A protein surface that mixes charged, polar and aromatic groups poses a hard chemical problem: a partner must repay each group it buries for the water it displaces. The target here, a pseudouridine synthase from an uncultured Pseudoteredinibacter species, spread such a surface across several helices and loops. All structures and outcomes below were computed predictions, untested by experiment.

Target sequence: MRLDRFLIHNANISSQECLALIKAARVHVSGRLAESVAQLLEEGDTVSLDGQPLQSKAFSYFVINKPAGVVSARADKTHSTVLDFIKAGNFVGELPEFEAVNIGKLQIVGRLDIDTTGLLLLTDDGEWNYRLTAPEHHCVKTYRVQLNSELADGLVEKFAKGFLLPGEQSITLPAKLKQVAPKEVLLSISEGRYHQIKRMFKASKNRVVGLHRESIADLDLIKDLSPGQFRFLSAEEVAKLG

Starting minibinder, 68 residues: QPPRDIYDVYREHSEEWNRRYDEADREYREALARGGDDDDDEGFDLVAMDESHFWELFRRRREEERRR

Folding the sequences together gives this model.
């Protein structure tokens, strides 16, 4: 782990503060003066700030059932944000564990459109977020889609092969489409283009009227979460996703 | 200057993508409200949301930080 990453997480400071503290000779690694924010900590290394050993804090990982009308952002001028829901009244689990979390360090993992509901993740673990969501990793997400019209024939094969959306320069990545009712489908995609699902169905002479994300990779949105509720991920869920 | 933590660079880049996305979506919704037809996709700006180009900029930045 980089020294600055350790300090930011465990001493609750900014990256600018890390640089200043190291330049001021206030940080030691296993009794030796820290030389760089970028230096790597080895297993068994101890880090001290002003002679005080820093404890390694666990990272936090949440899943929320995002309600409609909520923006996937830390702040917004006009709409409620997903962070507005990260409070005791919406938490499912042991309240003291939640109260220990530094909400100010949470990142939103990926995004859902304002009118899309369902599975959204939050964490203070930047490496885990990167491993899960970087576009080259092609993380699979599954949505339940309500349609205006019945699903036309041939779309399963069309979506599996991919096709060119208006204004794009590459065909869509292979997508899995399964009809579950006349106007209801499950769609799995491995990329996140602007309004991608809405545009895929519009290009197929249909219209999305409801969109709900049910899964990210091997994590399913468990029926134990009502809209706006959130819980910690289990250690098993964290390990499967990152 | 020392190389930046790539996970910080990624987070910043991802947040900028989300800001551009939200801005484009807001313009789209405002255009729908002015037209009064929710089937209408006028105001959609595909050029502003060129995902391949945007993430290529991140990959170049990642390589630059790795070389420092």
């Amino acid at each position: 782990m980089r020294l600055d990453r350790f300090l930011i997480h465990n001493a609750n400071i900014s990256s600018q503060e890390c640089l200043a503290l190291i330049k001021a000779a206030r940080v030691h690694v296993s009794g030796r003066l820290a030389e760089s924010v970028a230096q790597l900590l080895e297993e068994g290394d101890t880090v001290s700030l002003d002679g005080q050993p820093l404890q390694s804090k666990a990272f936090s990982y949440f899943v929320i059932n995002k309600p409609a009308g909520v923006v996937s952002a830390r702040a917004d001028k006009t709409h409620s944000t997903v962070l507005d829901f990260i409070k005791a009244g919406n938490f499912v689990g042991e309240l003291p564990e939640f109260e220990a979390v530094n909400i100010g360090k949470l990142q939103i993992v990926g995004r859902l459109d304002i009118d899309t509901t369902g599975l959204l993740l939050l964490t203070d673990d930047g490496e885990w977020n990167y491993r899960l969501t970087a576009p080259e990793h092609h993380c699979v997400k599954t949505y339940r889609v309500q349609l205006n019209s019945e699903l036309a024939d041939g779309l399963v094969e069309k979506f599996a092969k991919g096709f060119l959306l208006p204004g794009e320069q590459s065909i869509t990545l292979p997508a899995k489409l399964k009809q579950v009712a006349p106007k209801e489908v499950l769609l799995s995609i491995s990329e996140g283009r602007y309004h991608q699902i809405k545009r895929m169905f519009k290009a197929s002479k249909n219209r999305v009227v409801g969109l709900h994300r049910e899964s990210i990779a091997d994590l399913d949105l468990i029926k134990d979460l009502s809209p706006g509720q959130f819980r910690f991920l289990s250690a098993e869920e964290v390990a499967k996703l990152g | 200057q020392p190389p930046r933590d790539i996970y910080d660079v990624y987070r910043e880049h991802s947040e900028e993508w989300n800001r551009r996305y939200d801005e484009a979506d807001r313009e789209y919704r405002e255009a729908l409200a002015r037209g009064g037809d929710d089937d209408d996709d006028e105001g959609f700006d595909l050029v502003a949301m060129d995902e391949s180009h945007f993430w290529e900029l991140f990959r170049r930045r990642r390589e630059e930080e790795r070389r420092r």

Each variant was built on the running best, initially this design. Residues belong to the binder unless marked as the target's.

The first variant combined Tyr21→Phe, Asp25→Met and Asp38→Leu. In helix 1, Tyr21 had hydrogen-bonded to target Asp113 and His195, and Asp25 to target Tyr194 and His195; loop residue Asp38 had grazed target Arg207. The predicted binding verdict was strongly unfavorable. The binder adopted another pose, with Phe21 against target Ala75 and the other two unengaged, suggesting that the lost polar groups had helped position it.

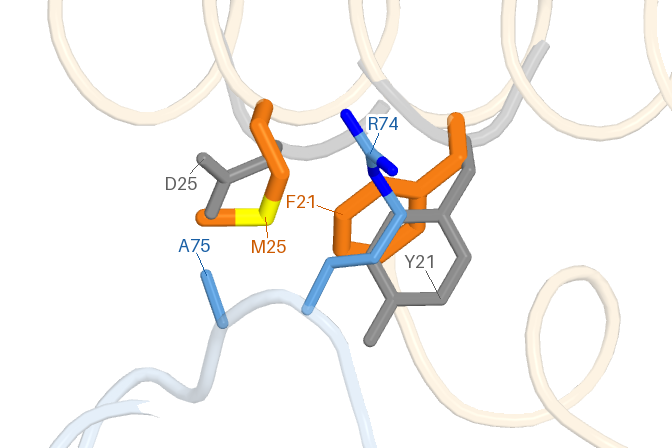
Tyr21→Phe and Asp25→Met appear near target Arg74 and Ala75, with the old binder overlaid on the new pose, old side chains gray, new ones orange and target residues blue. In every panel, a dashed line is a polar contact in that particular model; the text goes by what most predictions agree on, which may be fewer bonds.

Asp41→Phe, Val47→Ala and Asp50→Asn altered the loop between the helices. Asp41 had formed a salt bridge with target Lys202, Val47 had lacked steady contact, and Asp50 had brushed target Gln169. This was likely a better binder, and it became the running best. Only Asn50 engaged steadily, lying against target Arg193 and hydrogen-bonding to target Glu168 and the Tyr194 backbone. A neutral amide plausibly suited that glutamate better than another acid, though no change was isolated.

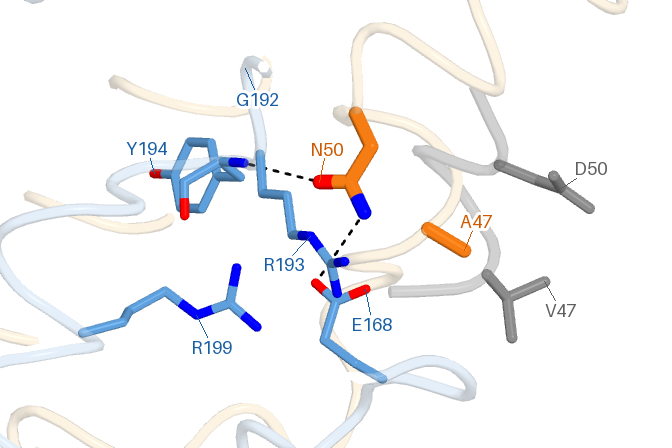
Asp50→Asn and Val47→Ala are overlaid in the new pose near target Glu168, Arg193 and Tyr194.

Next came Arg4→Tyr, Glu15→Lys and Asn18→Thr. Arg4 had made only glancing contact, while in helix 1 Glu15 had paired with target Arg74 and Asn18 had hydrogen-bonded to target Arg111. Together the changes seemed to leave predicted affinity far lower. Both helix interactions vanished, probably because lysine repelled arginine and threonine fell short.

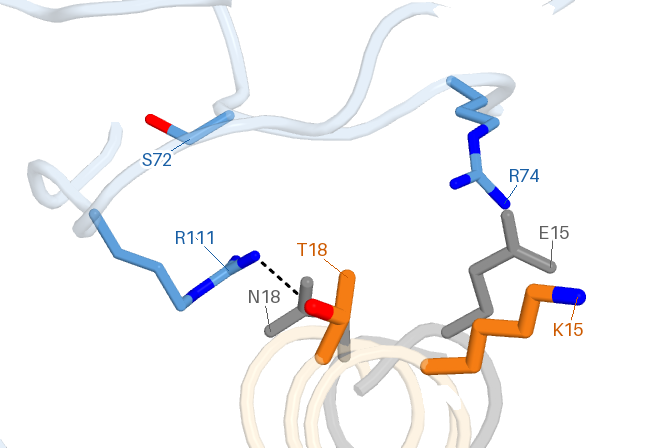
Asn18→Thr and Glu15→Lys are shown with target Ser72, Arg74 and Arg111.

Tyr10→Leu, Arg11→Leu and Tyr21→Arg all lay in helix 1. Tyr10 had touched target Asn129 and Tyr130 and hydrogen-bonded to target Thr133; Arg11 had met target Gln107, and Tyr21 target Arg111, Asp113 and Tyr194. Computed affinity declined. Leu11 kept its partner, but Leu10 retained only target Tyr130. Arg21 paired with target Asp113 while approaching target Arg111, whose like charge may have offset that gain.

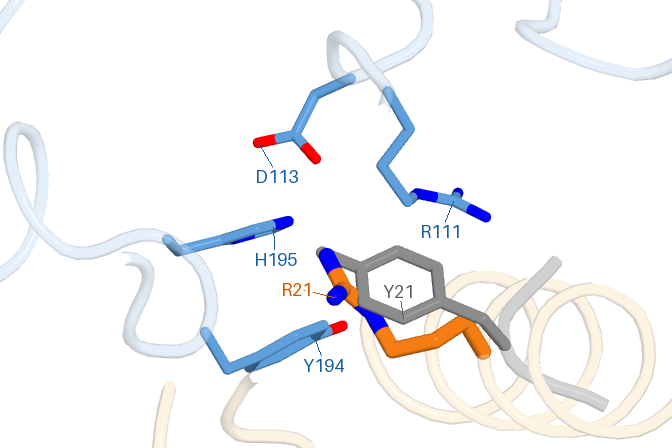
Tyr21→Arg is shown among target Arg111, Asp113, Tyr194 and His195.

Another variant joined Tyr10→His with Asp25→Gln and Arg62→Trp. Asp25 had hydrogen-bonded to target Tyr194 and His195, and Arg62, in helix 2, had skimmed target Tyr130, a partner of Tyr10. With these in place, the modelled target was engaged far worse than by the running best. His10 and Gln25 kept some packing but no hydrogen bonds, and Trp62 found no partner, so the loss probably arose in helix 1.

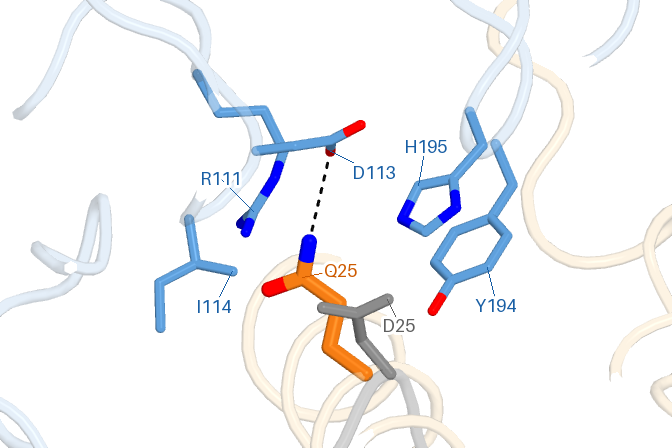
Asp25→Gln appears with target Arg111, Tyr194 and His195.

Asp5→His and Phe44→Trp, both in loops, accompanied Tyr10→Met. Asp5 had formed a salt bridge with target Arg5, and Phe44 had rested on target Tyr194. The prediction was impaired binding. His5 kept its packing without the salt bridge, Met10 reached only target Tyr130, and Trp44 disengaged; any of these could have mattered.

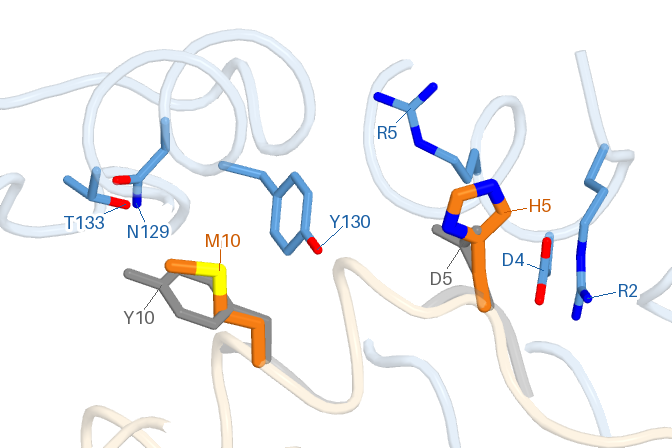
Asp5→His and Tyr10→Met are drawn with target Arg2, Arg5, Asn129 and Tyr130.

Ala24→Phe in helix 1 came with Glu51→Asp and Glu56→Ala in helix 2. Of the old residues, only Glu51 had held a steady partner, target Gly192. The computed verdict was favorable, and all three changes were carried forward. Phe24 settled against target Tyr194 as Phe44 left it, Asp51 preserved the backbone hydrogen bond to target Gly192, and Ala56 remained unengaged. A ring held on a helix may have been a steadier partner than one on a loop, but its share was not isolated.

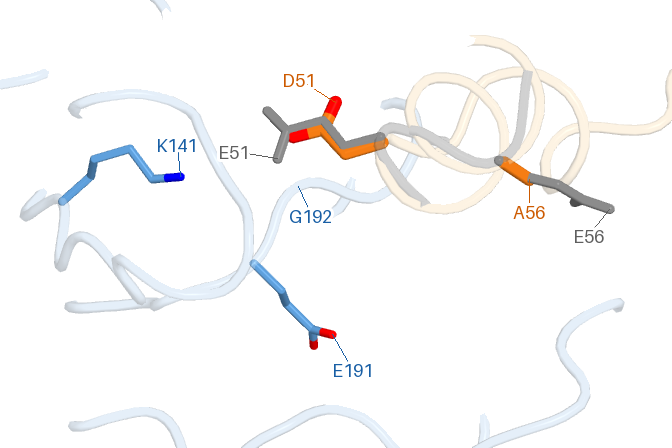
Glu51→Asp and Glu56→Ala appear with target Lys141, Glu191 and Gly192.

Phe41→Tyr, Met49→Gly and Trp55→Leu followed. In the loop, Phe41 had by then reached target Lys202, and Met49 lay on target Tyr194; Trp55, in helix 2, covered target Tyr130, Thr133, Ala134 and Pro135. This was likely a much poorer binder than the running best. The pose shifted, Tyr41 made only faint contact, and Gly49 and Leu55 had no steady partners, presumably being too small to replace the lost surface.

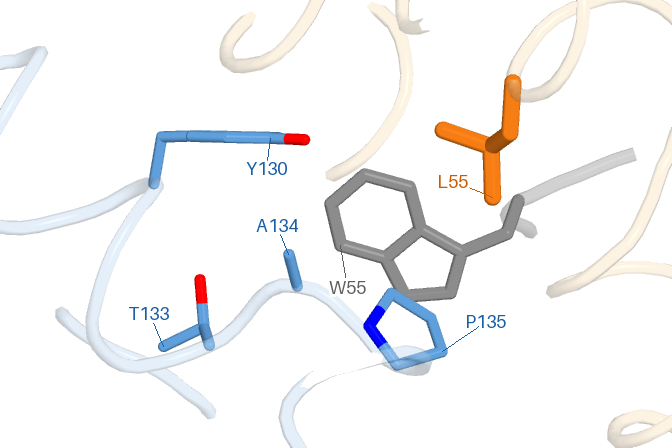
Trp55→Leu is shown beside target Tyr130, Thr133, Ala134 and Pro135.

Tyr7→Trp, Asp8→Arg and Tyr21→Pro altered helix 1. Tyr7 had nestled among target Arg5, Gly126, Glu127 and Tyr130, while Asp8 and Tyr21 had hydrogen-bonded to target Ser15 and Asp113, respectively. The changes appeared to leave predicted affinity far lower. No reliable pose emerged, so contacts could not explain the result, although proline commonly disrupts helices.

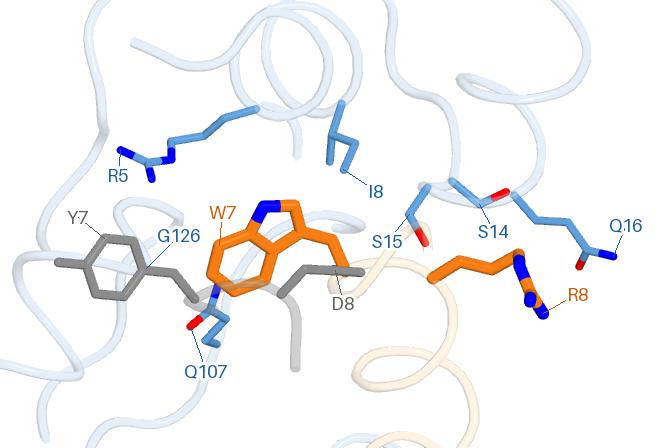
Tyr7→Trp and Asp8→Arg are laid onto the earlier pose near target Arg5, Ser15 and Gly126.

Pro2→Ala and Pro3→Leu were combined with Tyr10→Phe. In the N-terminal tail, Pro2 had touched target Ala38 and the Pro3 backbone had bonded to target Arg2. Computed affinity held about steady, and the running best stood. Leu3 kept the backbone bond, and Phe10 still lay against target Asn129 and Tyr130 without bonding to target Thr133. The ring thus seemed more important than its hydroxyl.

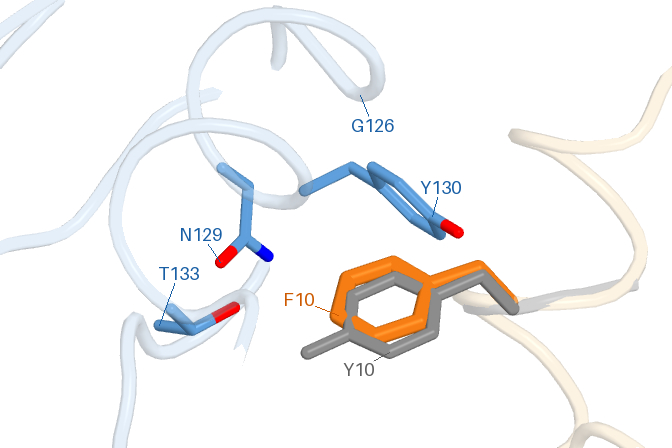
Tyr10→Phe is drawn with target Gly126, Asn129, Tyr130 and Thr133.

Arg11→Tyr, Phe24→Glu and Asp38→Lys replaced residues that had met target Gln107, Tyr194 and Lys202, respectively. With these in place, predicted engagement was worse than for the running best. Tyr11 added contacts with target Arg74 and Ile108, but Glu24 and Lys38 disengaged. Losing aromatic packing and a salt bridge apparently outweighed the additions.

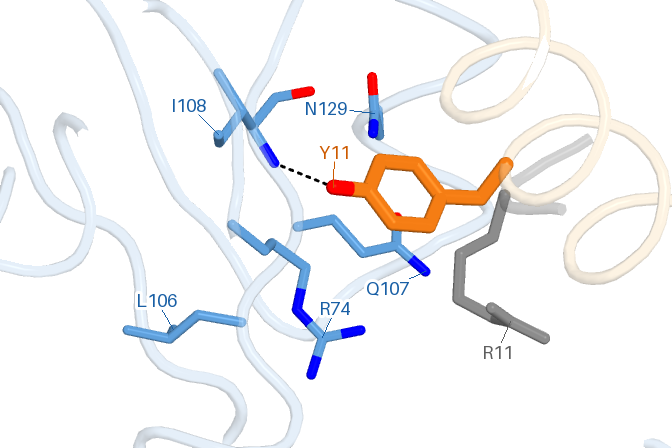
Arg11→Tyr appears among target Arg74, Gln107 and Ile108.

Asp8→Met, Tyr10→Asp and Asp51→Asn changed residues that had hydrogen-bonded to target Ser15, Thr133 and Gly192, respectively. The calculation indicated severely impaired binding. Met8 found target Ile8 and Asn51 preserved its contacts, whereas Asp10 scarcely reached target Tyr130, making the missing ring the likeliest cause.

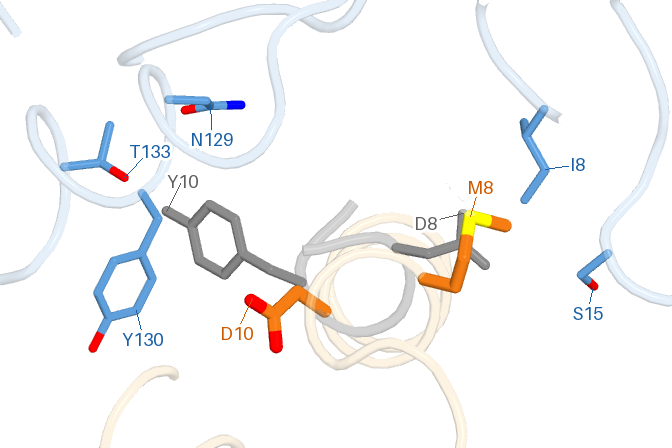
Tyr10→Asp and Asp8→Met are shown with target Ile8, Ser15 and Tyr130.

Phe24→Tyr, Met49→Leu and Asn50→Asp involved three neighbors of target Tyr194. The predicted verdict was unfavorable. Tyr24 and Leu49 maintained their packing, but Asp50 lost every steady contact. This again suggested that an acid was unwelcome near target Glu168.

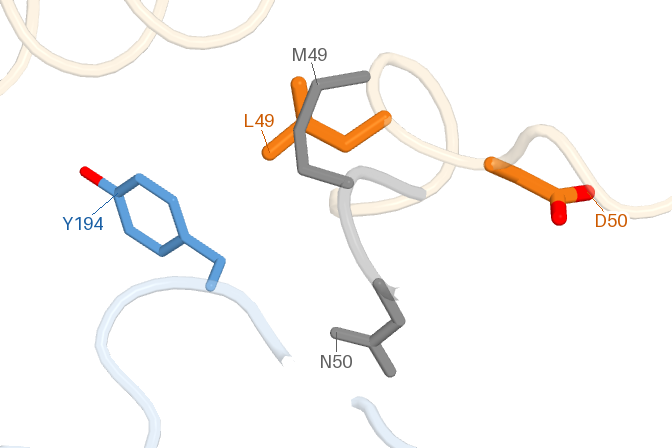
Asn50→Asp and Met49→Leu are overlaid in the new pose beside target Tyr194.

Asp5→Trp, Tyr7→His and Arg29→Trp came next. Asp5 and Tyr7 had both contacted target Arg5, and Arg29, in helix 1, had leaned on target Ile114. The result was likely a far poorer binder. Trp5 disengaged, His7 retained only target Gly126 and Glu127, and Trp29 moved to target His195. Releasing target Arg5 probably contributed.

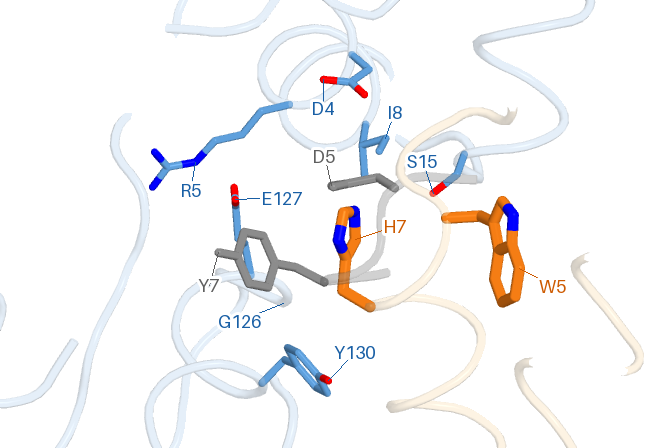
Tyr7→His and Asp5→Trp appear with target Arg5, Gly126, Glu127 and Tyr130.

Tyr10→Asn, Arg11→Thr and Asp51→Ser replaced partners of target Tyr130, Gln107 and Gly192, respectively. They seemed to leave computed affinity much lower. The pose shifted and none of the three kept firm contact, perhaps because smaller side chains loosened both helices' hold at once.

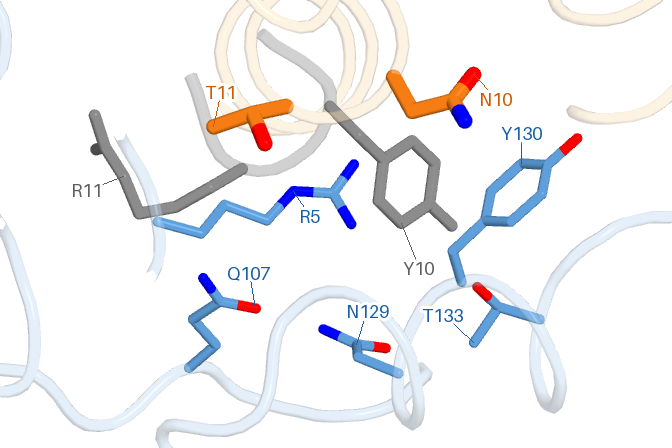
Tyr10→Asn and Arg11→Thr are drawn with target Gln107, Asn129 and Tyr130.

The best design overall was the seventh variant, carrying Ala24→Phe, Asp41→Phe, Val47→Ala, Asp50→Asn, Glu51→Asp and Glu56→Ala. It was predicted to bind better than the start, through a confidently modelled interface.

Final sequence: QPPRDIYDVYREHSEEWNRRYDEFDREYREALARGGDDDDFEGFDLAAMNDSHFWALFRRRREEERRR

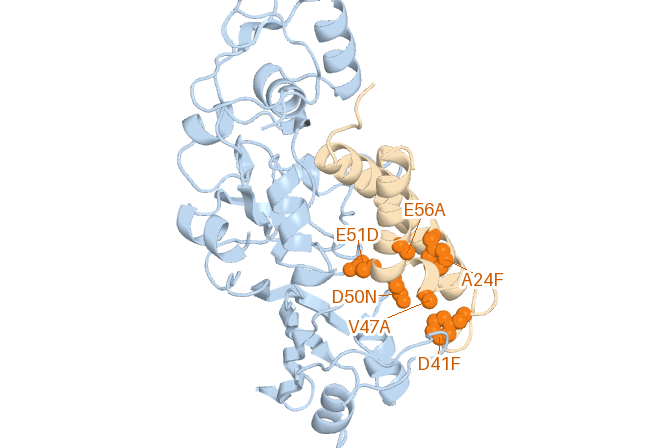
The final complex shows the target in pale blue and the binder in pale orange, with changed side chains as orange spheres.

The predictions favored a binder that covered two target tyrosines, although grouped changes left each position's role an inference. Around target Tyr130 they favored Tyr7, bulky Trp55 and a six-membered aromatic ring at position 10. Around target Tyr194 they favored Tyr21, aromatic Phe24, hydrophobic Met49 and the neutral amide of Asn50. Hydrogen bonds from Asn18, Asp25 and the Asp51 backbone supported these patches, as did acids at positions 5, 15 and 38 facing target Arg5, Arg74 and Lys202. They disfavored shrinking the aromatic side chains, placing like charges together, removing hydrogen-bonding groups at positions 21 and 25, and putting proline within helix 1.